# Side-chain edits in a minibinder against a bacterial Sel1 repeat family protein

A tryptophan sits in a loop just beyond the helices that form most of this binding site, on a bacterial Sel1 repeat family protein. The structures and binding effects described here were computed, not measured, and may be mistaken.

Target sequence: MKTDSMRRLQRDAELGDAVAQFNLGIVYGNRSGEIGYDVEDRRTDAIRWLLRSANQGLPRAQTRLAEIYVDGPGASKDAVKAAAWFLLAAAGEAGARGQTARSGYKRAAAHLTATQIAQAHRRASRWKPKIEEAEKTRAEAPELATVSP

Starting binder, 89 residues: SMTPLEKLEKALNAFKANPTEETREAALEALRAFLAYKNENGVSPDYEIDEELIEALRLLVGEQSRSYKFIVRLYKVNEIAREAAEEAQ

Predicted complex (target, then binder):
Amino acid sequence: MKTDSMRRLQRDAELGDAVAQFNLGIVYGNRSGEIGYDVEDRRTDAIRWLLRSANQGLPRAQTRLAEIYVDGPGASKDAVKAAAWFLLAAAGEAGARGQTARSGYKRAAAHLTATQIAQAHRRASRWKPKIEEAEKTRAEAPELATVSP
Amino acid sequence: SMTPLEKLEKALNAFKANPTEETREAALEALRAFLAYKNENGVSPDYEIDEELIEALRLLVGEQSRSYKFIVRLYKVNEIAREAAEEAQ
Repeated sequence: MKTDSMRRLQRDAELGDAVAQFNLGIVYGNRSGEIGYDVEDRRTDAIRWLLRSANQGLPRAQTRLAEIYVDGPGASKDAVKAAAWFLLAAAGEAGARGQTARSGYKRAAAHLTATQIAQAHRRASRWKPKIEEAEKTRAEAPELATVSP
Repeated sequence: SMTPLEKLEKALNAFKANPTEETREAALEALRAFLAYKNENGVSPDYEIDEELIEALRLLVGEQSRSYKFIVRLYKVNEIAREAAEEAQ
């Protein structure tokens, strides 16, 4: 049974609120003790929501997603994705969280060849934010309607 | 000959030096072209976005603009990757 606060969080996340999506991903990643809900189910559900939040550009979501990719099954295969997300997170945030993302990038890159490091850099450089409806109204700035990333 | 980024730099510098409706319109058009190019082709990791370009862009569209924030983030991606590569030597 879901609480009212949990229903509200899920509704906000479905409407595209990037922080709600991040929080929901954290909630799913931390669930335990449920019959029929194992580690892989937690990982899958967490990634689903974190990916939506990360694709909207939220640095905390990008860092958490990168941590899952660098530490998860098939780590060498996911390390390029992890490095790319750490780069984006570090570029989007200052302070302690920015330093955490920079350290994460260095850790992920330590497992990569020079070619894979270039791939991660290109992946980060080609990334395009996928802004969802709830986020489209938050940063209203004097921007021409025809200018968008 | 001139890349979309070089065209944007030229138009932004002209706007910064002489902010008229004409230089503003040219800079906004160059920005649109660069973003369209970037969305289709990406931007080379070796491509230099510098602080003067970022300042001119800030004057054109403001710090709260998605275009400004996005280009600043691209600049920082390149800087962080470059710094990490230098430290690994």

The binder's fourth helix lay across the target's L87, L88, A90 and A91, with acidic side chains reaching target R102 and K106. Its second helix met target residues S125 to K128, including that tryptophan, W127. Each variant carried two binder edits and was compared with the working design, the best so far.

## 1. Positions 39 and 79

The first variant changed N to D at position 39 and E to R at position 79. N39 had rested against target K128, while E79 had no lasting contact. The binder ended up stronger in the prediction, and both edits were kept. D39 formed a salt bridge with K128, a plausible source of the gain, and R79 stayed uninvolved. The pose also shifted, bringing binder R73 against target W127, so the credit remained uncertain.

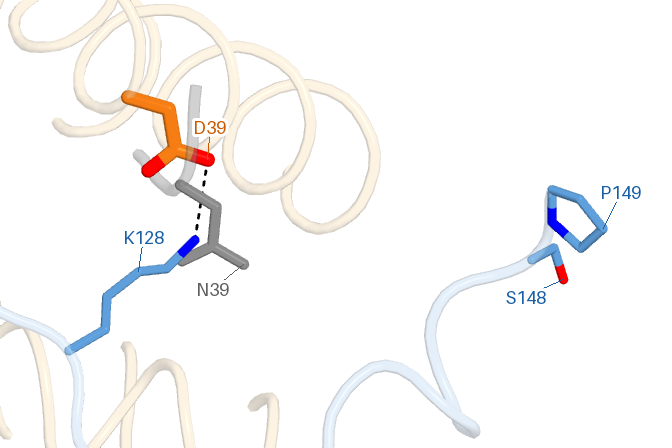
N to D at position 39 near target K128, with the old side chain gray, the new one orange and target residues blue. The close-ups each come from a single predicted structure, whose polar contacts are dashed; a bond that most other predictions lack is treated as absent in the text.

## 2. Positions 41 and 70

Next came N to H at position 41 and F to E at position 70. N41 had grazed target R122 and R126, and F70 target S125 and W127. The binder was predicted to hold more tightly, and this became the working design. H41 remained peripheral and E70 only brushed target K128. Nearby, binder K38 and V43 gained hydrogen bonds to target S125, which may have mattered more than either new side chain.

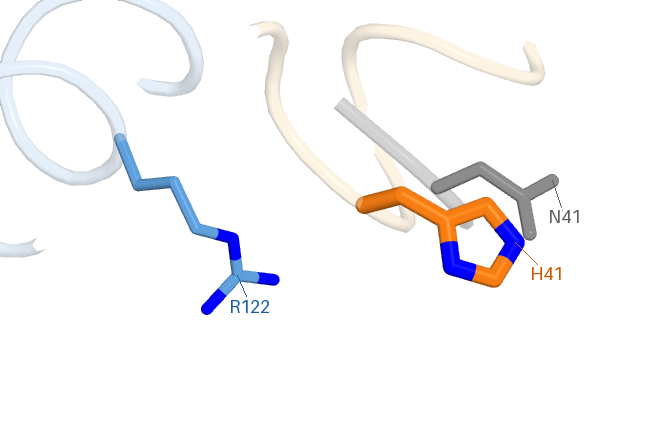
N to H at position 41 beside target R122.

## 3. Positions 69 and 74

K to Q at position 69 was paired with L to F at position 74. K69 had no stable partner, whereas L74 lay against target S125. Against the working design, the variant was predicted to bind more weakly. Q69 found no partner and F74 still met S125, but binder V43 lost its bond to that serine. The larger ring may have crowded this spot.

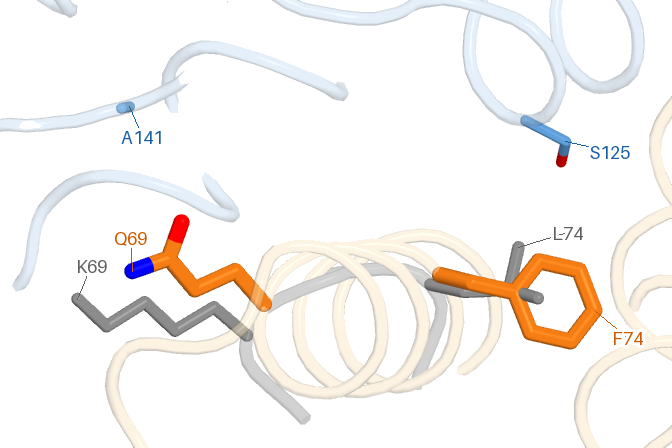
L to F at position 74 and K to Q at position 69, with target S125 and A141.

## 4. Positions 32 and 38

The edits were R to N at position 32 and K to E at position 38. R32 had touched target V147, and K38 had hydrogen-bonded to the backbone of target S125. The modelled complex seemed more loosely bound. N32 lost contact, while E38 bridged to target K128. Glutamate cannot donate a hydrogen bond to a backbone carbonyl as lysine can, and the new bridge apparently did not compensate.

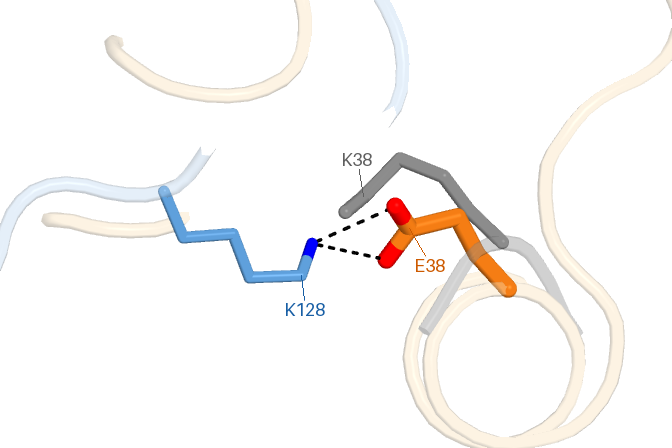
K to E at position 38 near target K128, with the old binder laid onto the new pose.

## 5. Positions 31 and 73

This variant combined L to R at position 31 with R to A at position 73. L31 had no regular target contact, while R73 lay against target L88 and W127. Predicted engagement faded sharply. R31 made no contact, and A73 only skimmed target A91. Removing the long side chain from the tryptophan was the likelier cause, although the new charge at 31 might have disturbed the binder itself.

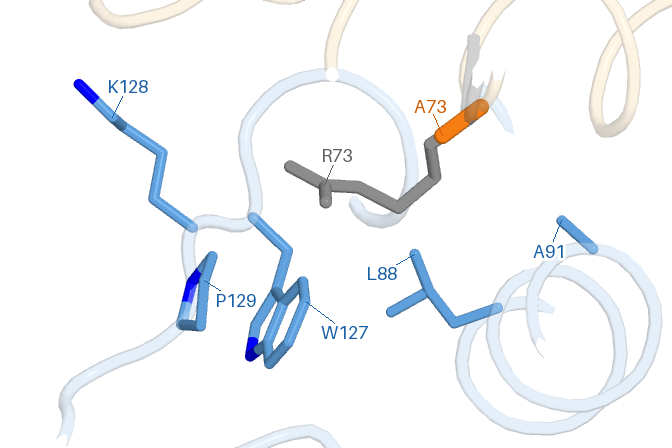
R to A at position 73 among target L88, A91 and W127.

## 6. Positions 45 and 87

P to E at position 45 accompanied E to D at position 87. P45 had leaned on target H121, and binder E87 had paired with target K106. The computed outcome was no real change in binding, and neither edit was retained. E45 still touched H121, adding a backbone hydrogen bond, and D87 kept the salt bridge. Either acid seemed able to reach the flexible lysine.

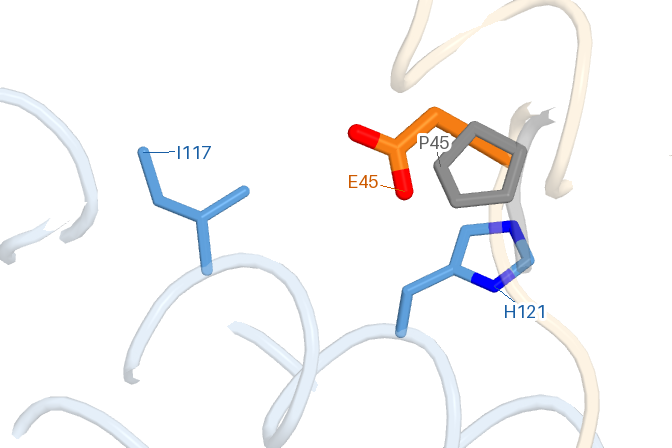
P to E at position 45 beside target I117 and H121.

## 7. Positions 45 and 78

P to E at position 45 recurred, now with N to D at position 78. Both old residues had met target H121, N78 through a hydrogen bond. The binder ended up a stronger one in the model, and both edits were carried forward. D78 packed against H121, while E45 hardly reached it. In the binder's loop, V43 gained a backbone-to-backbone bond with target R122, and S44 settled against target A118. The preceding variant pointed toward D78 as the contributor without isolating it; an acid may suit this positively charged stretch.

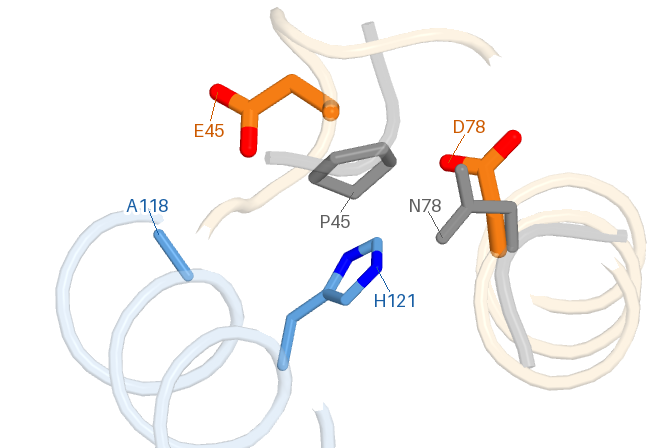
N to D at position 78 and P to E at position 45, with target A118 and H121.

## 8. Positions 73 and 78

R to I at position 73 came with D back to N at position 78. R73 had rested on target W127, and D78 on target H121. The binder was predicted to hold less tightly. I73 made only glancing contacts, and N78 recovered its hydrogen bond, but the loop's new contacts with target R122 and A118 disappeared. Either edit could have contributed.

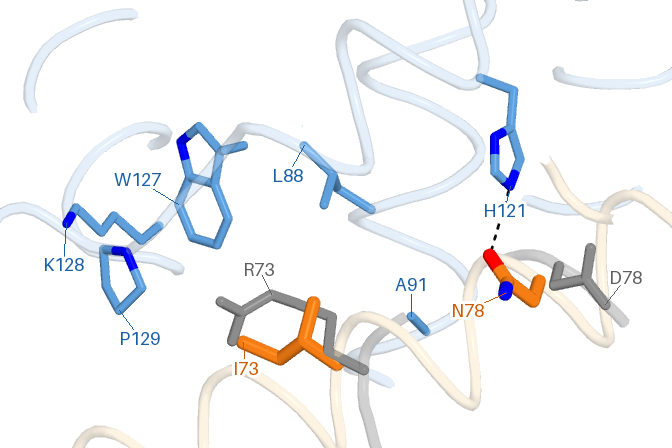
R to I at position 73 and D to N at position 78, with target L88, A91, H121 and W127.

## 9. Positions 39 and 74

Here the edits were D to E at position 39 and L to I at position 74. D39 had packed and paired with target K128 while its backbone bonded to target R126; L74 had touched target S125. The variant was predicted to bind far more weakly than the working design. E39 kept only the salt bridge, and I74 scarcely reached S125, which also lost binder K38. Shape evidently mattered even where charge and hydrophobicity were preserved.

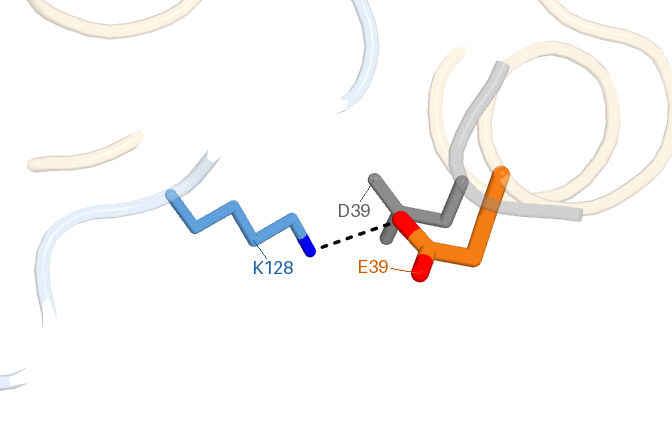
D to E at position 39 beside target K128.

## 10. Positions 39 and 83

D to A at position 39 was combined with E to K at position 83. The two acids had formed salt bridges with target K128 and R102, respectively. The computed complex seemed much more loosely bound. A39 retained only the backbone bond to target R126, and K83 had no lasting partner. Losing both bridges, while placing a positive charge near an arginine, probably explained the decline.

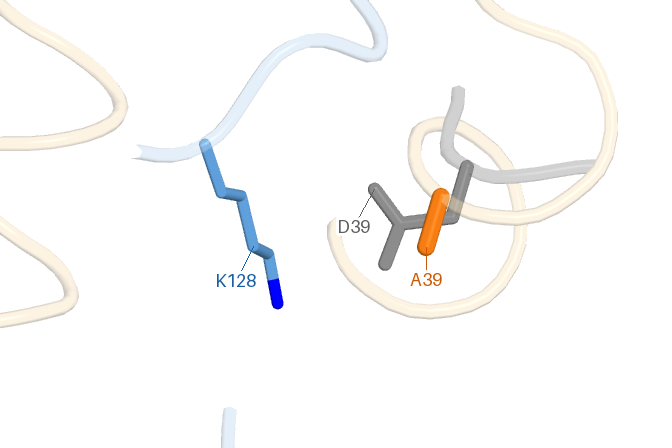
D to A at position 39 beside target K128.

## 11. Positions 38 and 80

The next pair was K to L at position 38 and I to V at position 80. K38 had bonded to and packed against target S125, while I80 nestled among target L87, A90, A91 and R102. Modelled engagement fell steeply. L38 merely brushed target R126, and the shorter V80 no longer reached A91. Two separate anchors appeared to have weakened together.

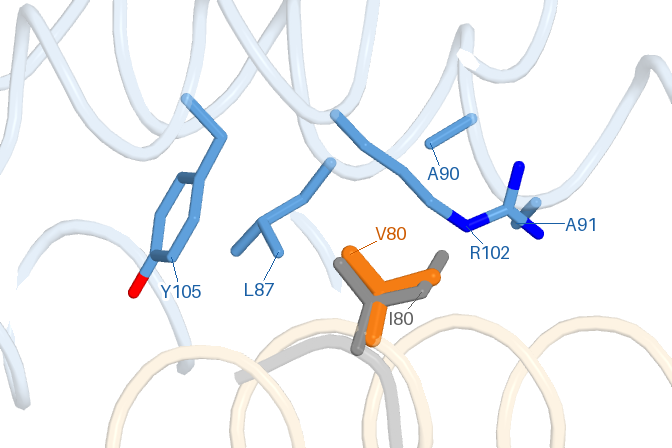
I to V at position 80 among target L87, A90, A91, R102 and Y105.

## 12. Positions 80 and 87

I to W at position 80 was tested with E to Q at position 87. I80 had occupied the patch around target A90 and A91, and binder E87 had bridged to target K106. The outcome was a large predicted loss of binding. W80 missed A91 despite its bulk, suggesting a poor fit, and Q87 reduced the salt bridge to a hydrogen bond.

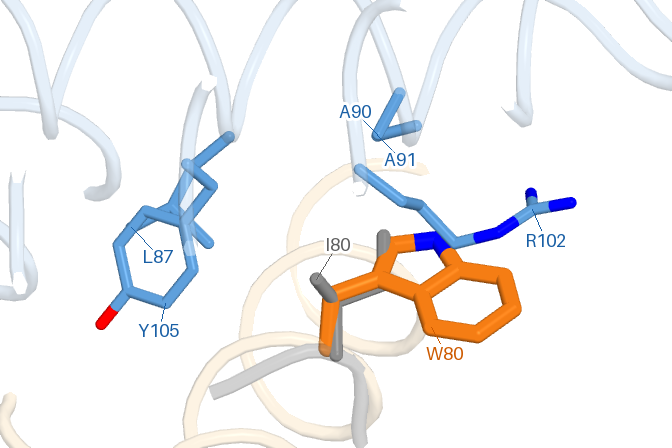
W in place of I at position 80, with target L87, A90, A91, R102 and Y105.

## 13. Positions 39 and 80

D to N at position 39 joined I to V at position 80. D39 had engaged target R126 and K128, and I80 the patch including target A91. The binder ended up weaker in the calculation. N39 kept the backbone bond but lost K128, and V80 again fell short of A91. The missing charge and missing methyl group were both plausible causes.

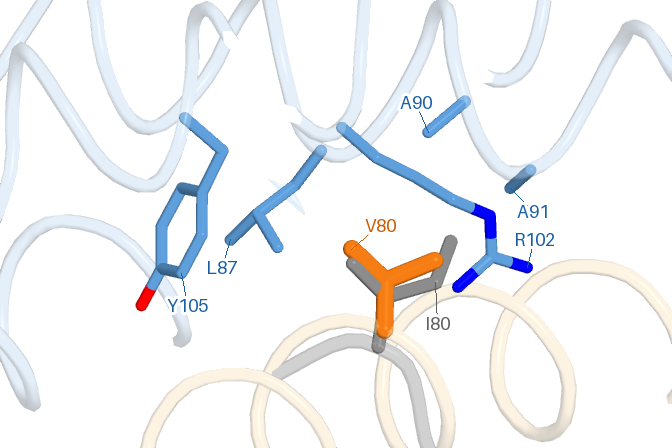
I to V at position 80, with target L87, A90, A91 and R102.

## 14. Positions 38 and 78

This variant carried K to F at position 38 and D to N at position 78. K38 had held target S125, and D78 had lain against target H121. The binder was predicted to grip far less tightly. F38 packed on S125 without hydrogen-bonding, N78 bonded to H121, and binder V43 lost its bonds to target R122 and S125. Packing alone seemed a poor substitute for the lysine's amino group.

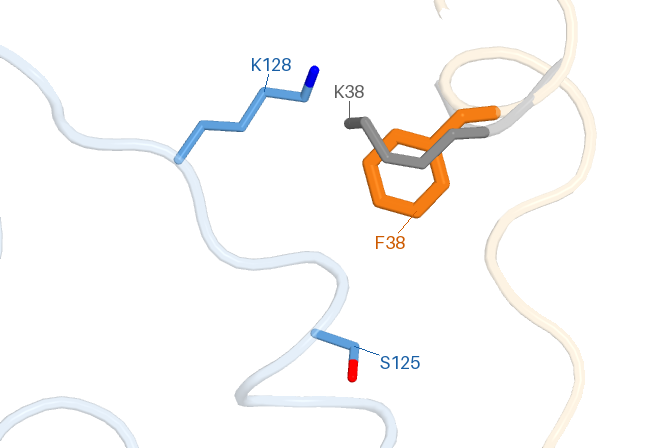
K to F at position 38 near target S125 and K128, with the old binder laid onto the new pose.

## 15. Positions 39 and 73

D to W at position 39 was paired with R to L at position 73. The old residues had contacted target R126 and K128, and target W127, respectively. Relative to the working design, predicted binding was weaker. W39 lay against K128 without a salt bridge or the bond to R126. L73 touched target L88, A91 and W127, but this broader hydrophobic contact apparently could not offset the polar losses.

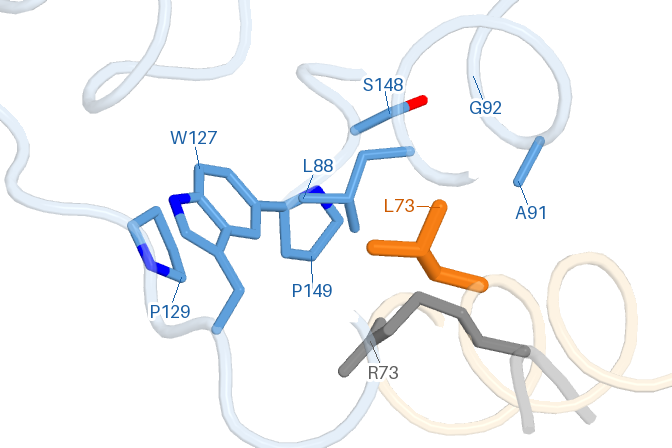
R to L at position 73 among target L88, A91 and W127.

## 16. Positions 38 and 70

K to L at position 38 returned alongside E to G at position 70. K38 had bonded to target S125, whereas E70 only skirted target K128. The modelled complex seemed far looser. Neither new residue held a contact, and binder D39 and V43 lost backbone bonds. The missing lysine probably unsettled this region, and glycine may also have destabilized the fourth helix.

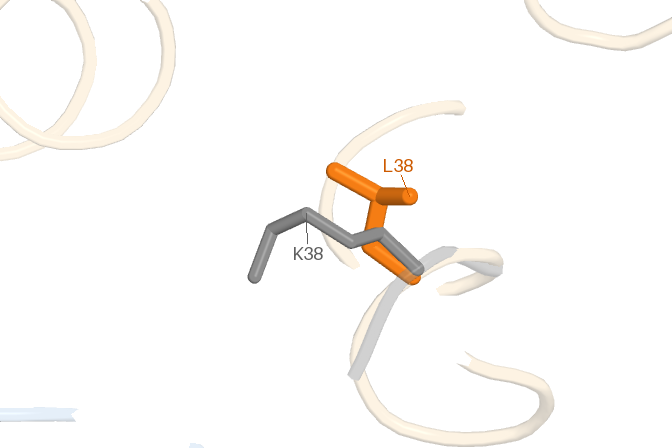
K to L at position 38, with the old binder laid onto the new pose and no target residue close enough to draw.

## 17. Positions 43 and 73

V to Y at position 43 came with R to W at position 73. The backbone of V43 had bonded to target R122 and S125, and R73 had rested on target W127. Computed engagement dropped markedly. Y43 kept only the S125 bond, while W73 packed on target L88 and A91 instead of W127. The two large rings may have fitted poorly here.

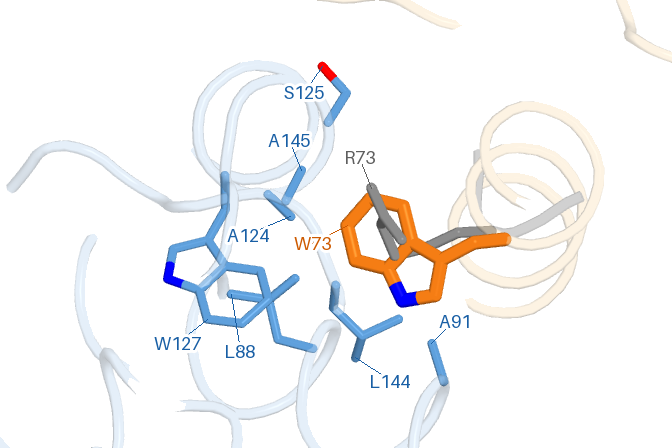
R to W at position 73 among target L88, A91, S125 and W127.

## 18. Positions 38 and 43

K to I at position 38 was combined with V to E at position 43. Both old residues had bonded to target S125, and V43 also to target R122. The result was a large predicted loss of binding. I38 made no lasting contact, while E43 traded its backbone bonds for packing on R122 and a salt bridge with target R126. Once more, a new charge pair apparently failed to replace hydrogen bonds involving the backbone.

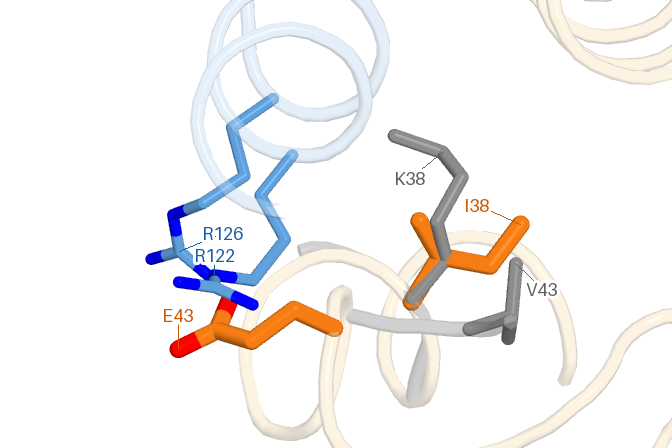
V to E at position 43 and K to I at position 38 near target R122 and R126, with the old binder laid onto the new pose.

## What the target wants from a binder

The best design was variant 7, predicted to bind far better than the start, with a confidently modelled interface. It carried D39, H41, E45, E70, D78 and R79.

Final binder: SMTPLEKLEKALNAFKANPTEETREAALEALRAFLAYKDEHGVSEDYEIDEELIEALRLLVGEQSRSYKEIVRLYKVDRIAREAAEEAQ

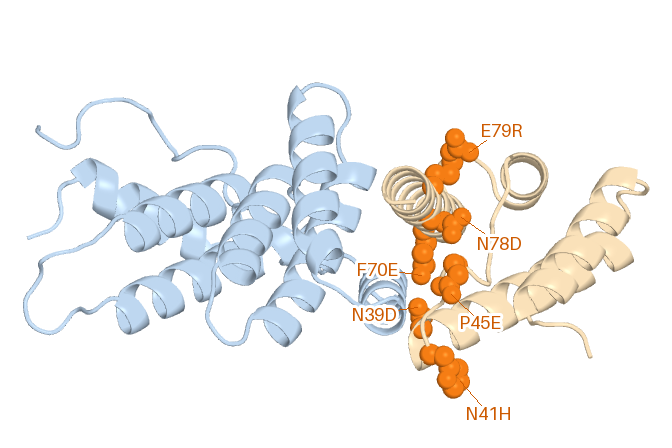
The final complex, with the target pale blue, the binder pale orange and side chains differing from the start as orange spheres.

Because edits came in pairs, preferences at single positions remained inferences. Along the binder's fourth helix, the predictions favored isoleucine at 80 against target L87, A90 and A91, leucine at 74 against target S125, and arginine at 73 against target W127. They favored acids opposite the target's basic residues and histidine: D39 at K128, D78 at H121, E83 at R102, and either E or D at binder position 87 facing K106. They also favored lysine at 38 and valine at 43, preserving hydrogen bonds with target S125 and R122.

The predictions disfavored variants that replaced K38, resized I80, put large aromatic rings at 43, 73 or 74, removed those acids, or gained a salt bridge at the expense of the backbone hydrogen bonds.